# Side-chain swaps in a minibinder against a DUF552 protein

The target was the DUF552 domain-containing protein of a Candidatus Aenigmatarchaeota archaeon.

Target sequence: MALRDFLPRKKEEVGEEEIKVIDEERVKEEEKIKIKIEKLVKSEDVDKIIRFARQMVVIVKTQELQKKDFGYMQTLIEKLKRNCKQNKIDIVGTQDGYLILAPSFVEIARE

Starting binder: QEEYEASGVPASVFRRVMRILARAAERRARRRGLKNVRVRARVVKIEAKDDGSLVMTFVYEAVDDNGDVYEMEVEIILDDDQ

Co-folded model of the target and the binder:
């Protein structure tokens, strides 16, 4: 096994053994999260974004709509938020006018 | 890092996403019993797909005082104009 790289001489060498470290790494390797980037421009995009966000992280670009029609953007964001609540999707806004959506099992919300 | 901008998403947005996911990894590690967890992200692979998209794979490594490790792999698809 690796002796000094990512298996530090810490507790493993004392007697617990390297198996614990190996098991942790193998378990984590099976856990995958995908990220997709989508635009929010029209009402139909909400449904599409929600379908992706049930399974993966979605970064939503709102800047084009913000420039075109700020009020409509706000309306679509409210629709998106409602759908997130109904589908156990967490949603977080950024300062740059982007939204980050993820299924609750990804745990992007602070709790 | 500059490769995040290829999707039309600023590097600052990507860094925020990476920080949010790092906190998620920390919480998941703590639920598994790791204590005093430190988390960092590491790029594992960058692949160009046949359709021209770029796929970047990161691993978040959460390590505690005992040297126990929790890993969470993340894959991001970078399209040229989406």

All structures were modelled, and each outcome came from computed interface scores rather than from experiment.

## Asp79Gln

Binder Asp79, in a loop near the C-terminus, grazed target Lys36. Replacing it with glutamine was superior by the score, and this variant became the parent sequence. Gln79 made no steady target contact, so the contacts did not explain the gain.

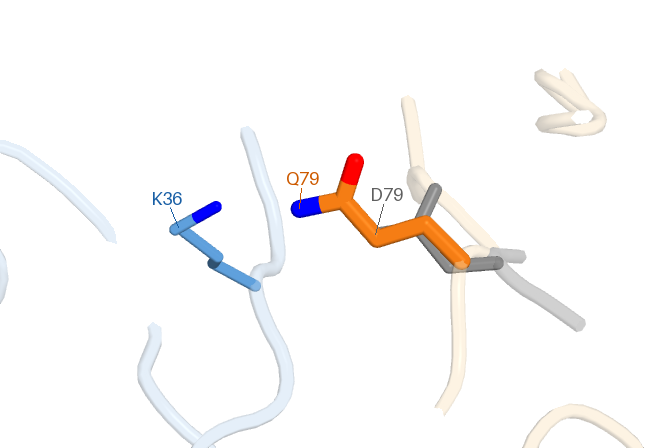
Asp79Gln near target Lys36, with the old side chain gray, the new one orange and target residues blue. Throughout, dashed lines are the polar contacts of just the one model drawn; a bond that most other predictions lack is treated as absent in the text.

## Gly8Asn + Glu73Arg

The backbone of loop residue Gly8 hydrogen-bonded to target Tyr98. Glu73, in strand 3, paired its backbone with target Glu31 and Ile33 and lay against Lys32. Predicted binding was weaker with these swaps. Asn8 only brushed target Lys61 and Tyr98, while Arg73 kept the pairing but left Lys32. Either loss could have mattered.

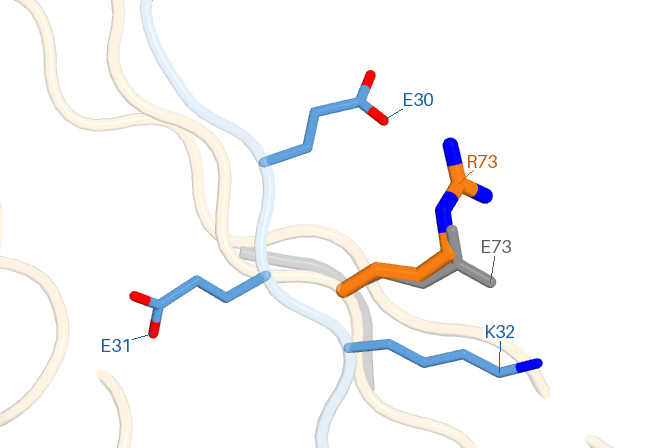
Glu73Arg with target Glu30, Glu31 and Lys32.

## Val9Leu + Arg16Ala

Loop residue Val9 rested on target Ile37 and Tyr98. Arg16, in helix 2, hydrogen-bonded to the target's Gly93 backbone and covered Thr94 and Ile100. The pair was predicted to be severely damaging. Leu9 traded Tyr98 for Ile59, Ala16 hardly reached Ile100, and the binder moved, losing hydrogen bonds from Ser7, Gly8 and Arg28. Uncovering the target's Thr94 and Ile100 plausibly contributed.

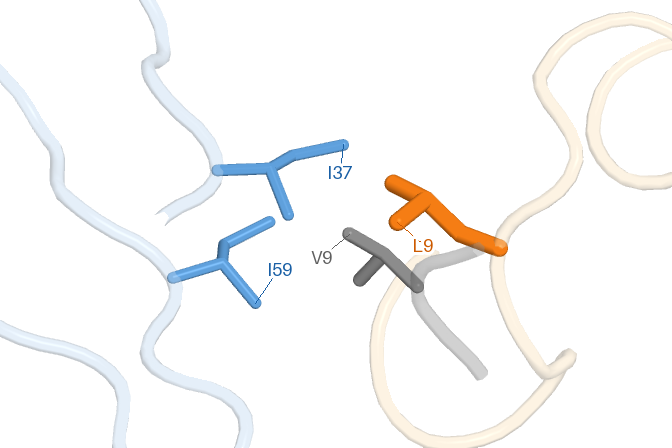
Val9Leu with target Ile37 and Ile59.

## Arg16His + Val74Leu

Arg16 spanned target Gly93, Thr94 and Ile100, while Val74, in strand 3, sat against target Ile35. This variant was far inferior by the score. It could not be placed reliably on the target, which left no contacts to interpret and neither swap individually implicated.

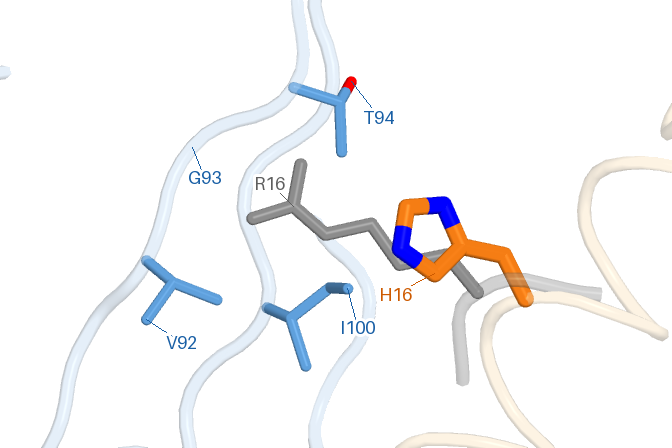
Arg16His with target Val92, Gly93, Thr94 and Ile100.

## Val74Ile

Val74, the neighbor of target Ile35, gained a single carbon. Predicted binding became much weaker. Ile74 contacted target Ile33 instead, binder Met72 lost its hold on that residue, and the binder repositioned. The site probably had little spare room, which would also fit the result with leucine.

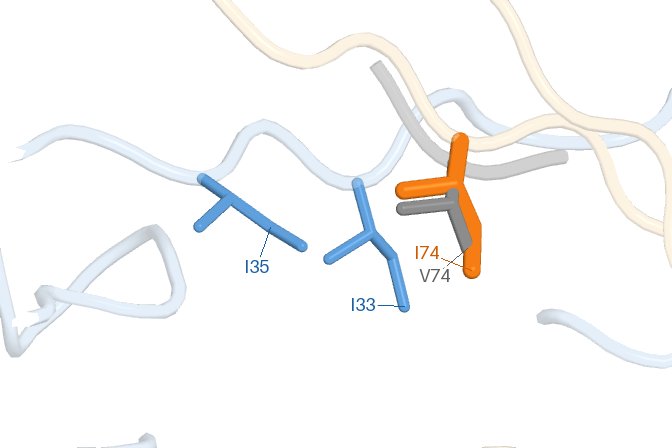
Val74Ile with target Ile33 and Ile35.

## Glu73Arg + Ile77Glu

Both positions belonged to strand 3, where Glu73 paired with target Glu31 and Ile33 and touched Lys32, and Ile77 paired with target Ile35. The swaps were predicted to be tolerated, with no clear gain, and were not kept. In a shifted pose, salt bridges joined Arg73 to target Glu30 and binder Asp68 to target Arg26. These may have offset the loss of backbone pairing at Glu77.

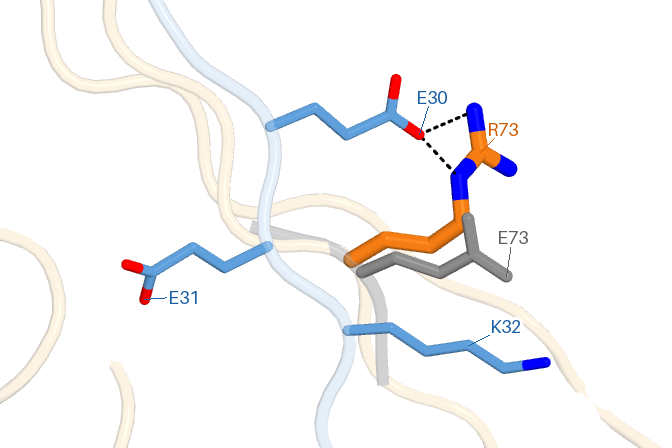
Glu73Arg beside target Glu30, Glu31 and Lys32.

## Asp80Tyr + Asp81Tyr

In the binder's tail, Asp80 had no consistent partner and Asp81 skimmed target Lys39. The double tyrosine was inferior by the score. Tyr81 hydrogen-bonded to target Glu38 and lay on Glu38 and Lys39, but Tyr80 stayed unengaged, and binder Glu73 left target Lys32 as the pose moved. Removing acids near a target lysine may have cost more than the rings added.

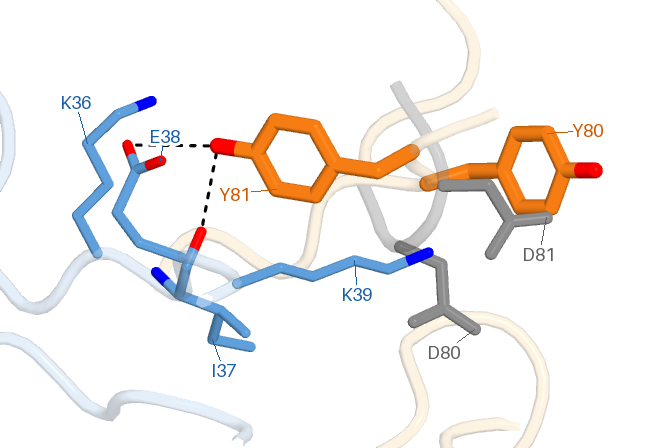
Asp80Tyr and Asp81Tyr near target Lys36, Ile37, Glu38 and Lys39.

## Pro10Met + Arg28Tyr

Loop residue Pro10 leaned on target Tyr98. Arg28, in helix 2, formed a salt bridge with target Glu31 and a hydrogen bond to the Phe105 backbone. The combination was predicted to be highly damaging, and no dependable binding arrangement emerged. Losing proline's rigidity, arginine's charge or both could have been responsible.

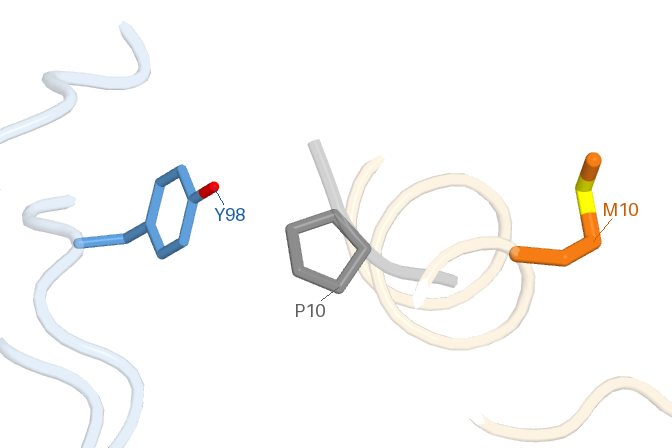
Pro10Met with target Tyr98.

## Glu73Arg

This variant changed only Glu73, whose side chain met target Lys32 above the paired strands. On its own, arginine gave weaker predicted binding. The backbone pairing survived a shift in pose, but the Lys32 contact vanished and no salt bridge to target Glu30 formed. A positive charge beside lysine was probably unfavorable without compensation.

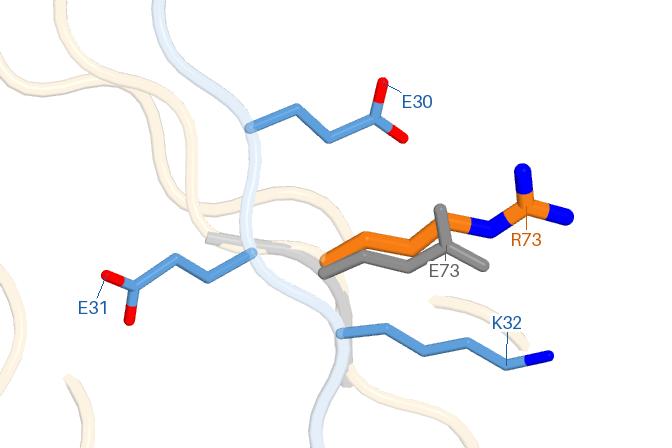
Glu73Arg among target Glu30, Glu31 and Lys32.

## Ala24Asn + Glu61Arg + Glu73Arg

Ala24, in helix 2, just reached target Val106, Glu61 in strand 2 had no steady contact, and Glu73 adjoined target Lys32. Together the swaps were predicted to be advantageous, and all three entered the parent sequence. The pose adjusted, and Asn24 nestled against target Val106 and Glu107, hydrogen-bonding to the latter's backbone. Arg61 found no lasting partner and Arg73 kept only its backbone pairing. Asn24 offered the most visible explanation, although it was not tested alone.

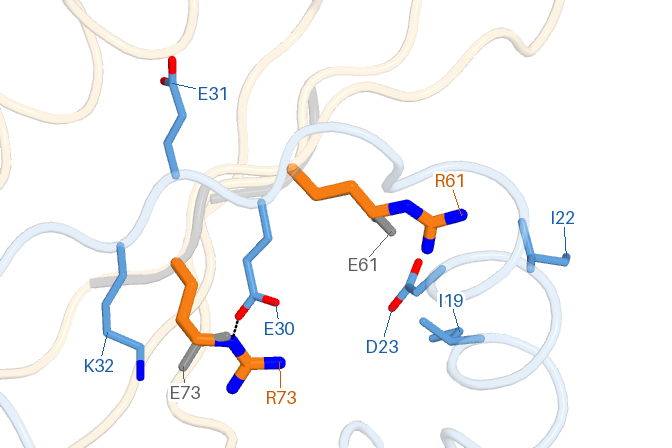
Glu61Arg and Glu73Arg with target Ile19, Ile22, Asp23, Glu30, Glu31 and Lys32.

## Glu71Asp

Glu71, in strand 3, lay against target Val27. Shortening it to aspartate proved inferior by the score. Asp71 paired with the backbone of target Arg26 and Lys28, but the pose changed, and binder Arg28 and Tyr70 lost contacts with target Glu31. Arg28 also lost its bond to target Phe105. The new pairing apparently came at the expense of more useful interactions.

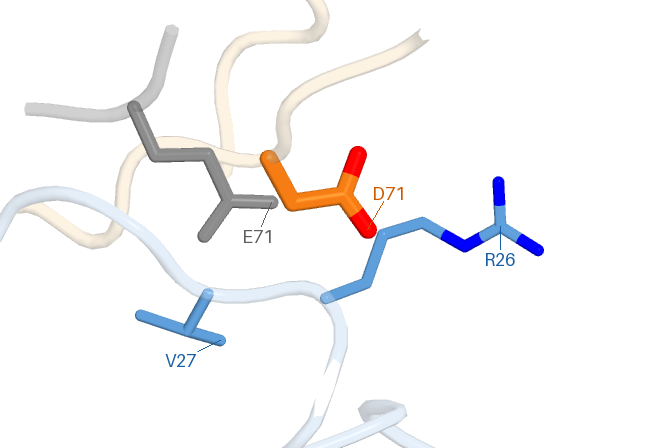
Glu71Asp with target Arg26 and Val27.

## Tyr4Met + Met72Glu + Glu75Leu

Tyr4, in helix 1, had no regular target contact. In strand 3, Met72 covered target Ile33, and Glu75 paired with target Ile33 and Ile35 while forming a salt bridge to Lys32. Predicted binding was weaker for this variant. Met4 remained uninvolved, Glu72 lay against the like-charged target Glu31, and Leu75 kept the pairing but exchanged the salt bridge for contact with Lys34. Both strand swaps seemed poorly matched to the local charges.

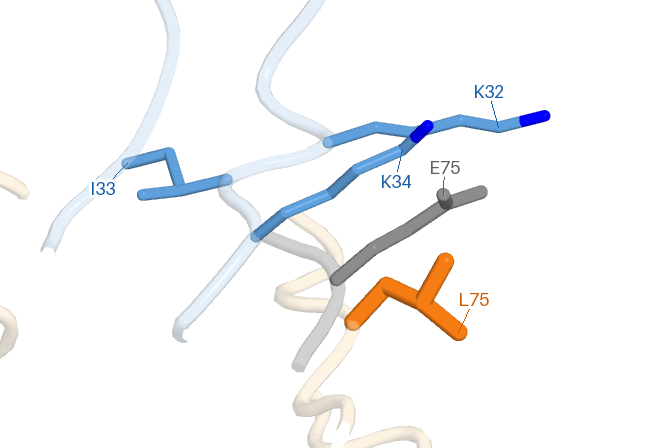
Glu75Leu with target Lys32, Ile33 and Lys34.

## Pro10Tyr + Met18Leu + Glu71Arg

Pro10 touched target Asp96 and Tyr98, Met18 in helix 2 had no steady partner, and Glu71 met target Val27. These swaps were predicted to be damaging. Arg71 gained salt bridges to target Glu24 and Glu30, Tyr10 contacted target Ile37 and Tyr98, and Leu18 added no contact. The binder shifted, however, and Ser7 and Gly8 lost their hydrogen bonds to the target. Disturbing that loop may have outweighed the new charge pairs.

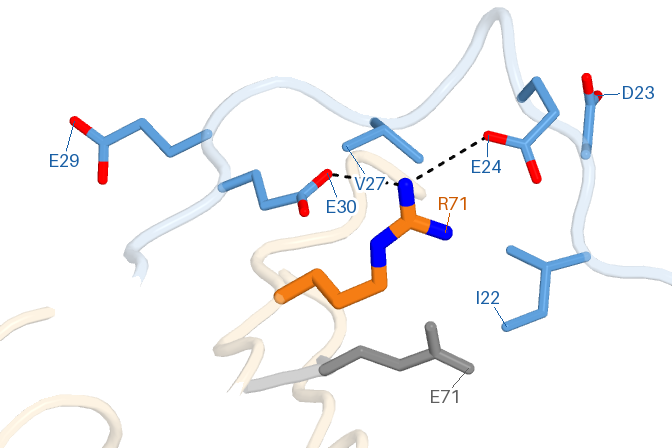
Glu71Arg with target Glu24, Val27, Glu29 and Glu30.

## Arg16Tyr + Ile77Phe

Arg16 bonded to the target's Gly93 backbone and touched Ile100, while Ile77 paired with target Ile35. With both positions aromatic, predicted binding was stronger, and the parent sequence took up both swaps. Tyr16 gave up the hydrogen bond but spread over target Val92, Thr94 and Ile100. Phe77 retained its pairing and lay along target Lys34. Either ring, or both, probably helped by burying more nonpolar surface.

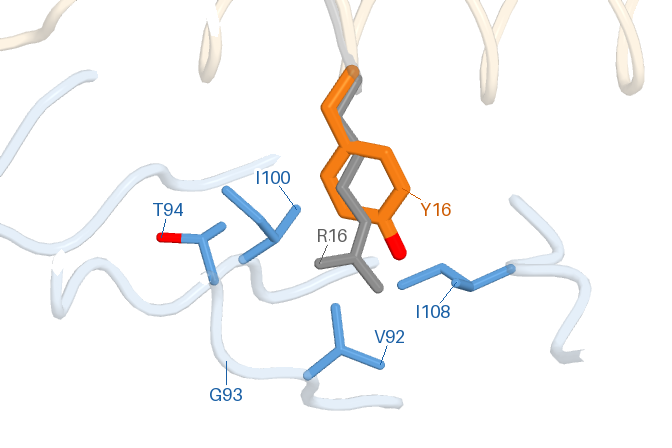
Arg16Tyr with target Val92, Gly93, Thr94, Ile100 and Ile108.

## Tyr70Phe

Tyr70, in strand 3, by then made only glancing contact with target Glu31. Removing its hydroxyl was predicted to be tolerated, scoring about level with the parent sequence, which stayed unchanged. Phe70 settled against Glu31, suggesting that the hydroxyl had been contributing little.

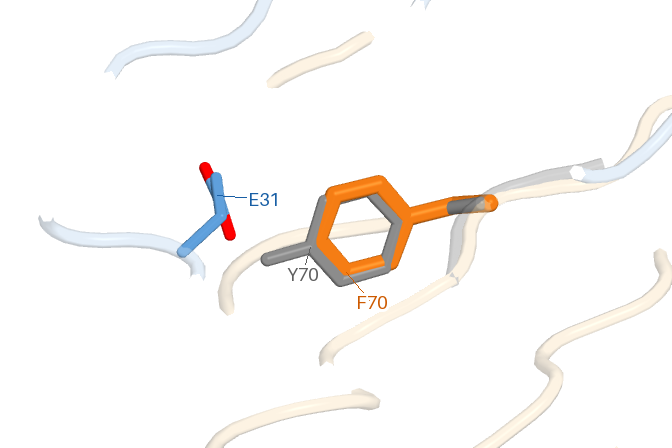
Tyr70Phe with target Glu31.

## Val9Ile + Glu71Leu

Val9 contacted target Ile37, Ile59, Lys61 and Tyr98. Glu71 touched target Val27 and sat near the like-charged Glu30. The resulting variant was markedly inferior by the score. Ile9 kept only Ile37 and Tyr98, and binder Phe14 lost target Ile37 and Ile59. Leu71 stayed on Val27 and paired with the target's Glu29 backbone. Looser hydrophobic packing was a possible cause, but the two swaps could not be separated.

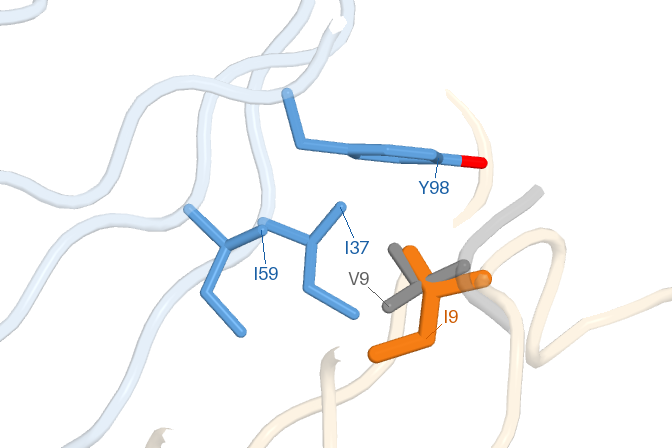
Val9Ile with target Ile37, Ile59 and Tyr98.

## Leu21Met + Tyr70Phe

Leu21, in helix 2, rested on target Ile33 and Ile35, and Tyr70 lightly touched target Glu31. This pair was superior by the score and was carried forward. Met21 had the same partners as leucine, and Phe70 again lay against Glu31. Since Tyr70Phe alone had been neutral, the gain probably came from Met21, whose flexible chain may have fitted the isoleucines more closely.

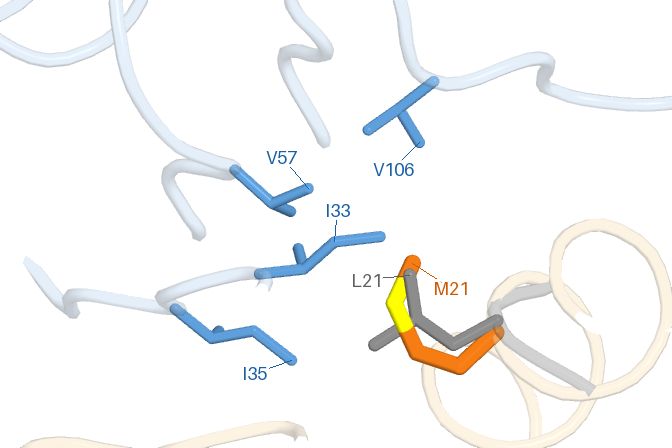
Leu21Met with target Ile33, Ile35, Val57 and Val106.

## Ser7Leu + Val9Ile + Gln82Asn

Ser7, in helix 1, made a backbone hydrogen bond to target Lys61. Val9 lay among target Ile37, Ile59, Lys61 and Tyr98, and terminal Gln82 brushed target Lys39. The three swaps were predicted to be advantageous and were retained. Leu7 reached Ile37, Ile9 held Ile37 and Tyr98, and Asn82 had no stable contact. The backbone bond from binder Gly8 switched from Tyr98 to Lys61. Extra cover for Ile37 may have helped, and Ile9 was evidently acceptable in this setting.

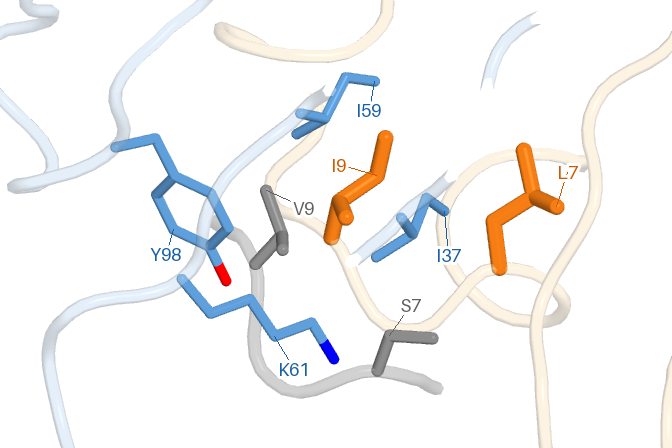
Ser7Leu and Val9Ile with target Ile37, Ile59, Lys61 and Tyr98.

## The resulting binder

Best design: QEEYEALGIPASVFRYVMRIMARNAERRARRRGLKNVRVRARVVKIEAKDDGSLVMTFVYRAVDDNGDVFEMRVEIFLQDDN

This design was far superior to the starting binder by the score, and its interface was modelled with confidence. It carried Ser7Leu, Val9Ile, Arg16Tyr, Leu21Met, Ala24Asn, Glu61Arg, Tyr70Phe, Glu73Arg, Ile77Phe, Asp79Gln and Gln82Asn.

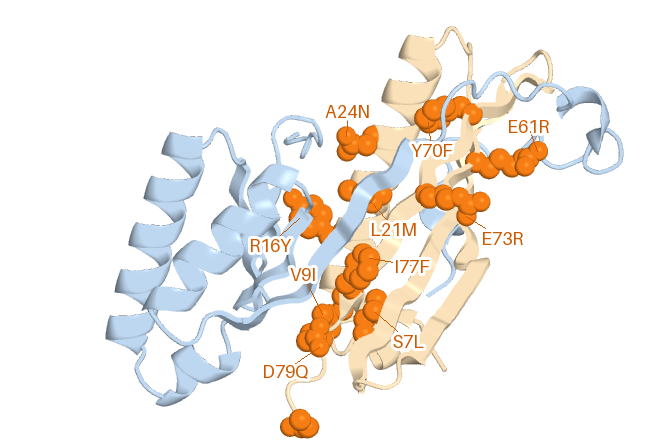
The whole final complex, with the target pale blue, the binder pale orange and side chains that differ from the start shown as orange spheres.

## What the predictions favored

The predictions favored a binder strand paired along target Glu31 to Ile37 through positions 73, 75 and 77. On that strand, they preferred a compact valine at 74, methionine at 72 over target Ile33, and glutamate at 75 facing target Lys32.

The neighboring nonpolar face of the target suited hydrophobic cover: Leu7 and Ile9 on Ile37, Pro10 on Tyr98, Met21 on Ile33 and Ile35, and Tyr16 across Val92, Thr94 and Ile100. At its rim, the best design used polar side chains, with Asn24 bonding to the target's Glu107 backbone and Arg28 engaging target Glu31 and Phe105. Most of these preferences were inferred from combined swaps.

The clearest single changes to avoid were Val74Ile, Glu71Asp and an unaccompanied Glu73Arg. Combinations that replaced Pro10 or Glu71, put alanine or histidine at 16, or added tyrosines to the tail also weakened predicted binding. New contacts often failed to pay off when established ones were lost.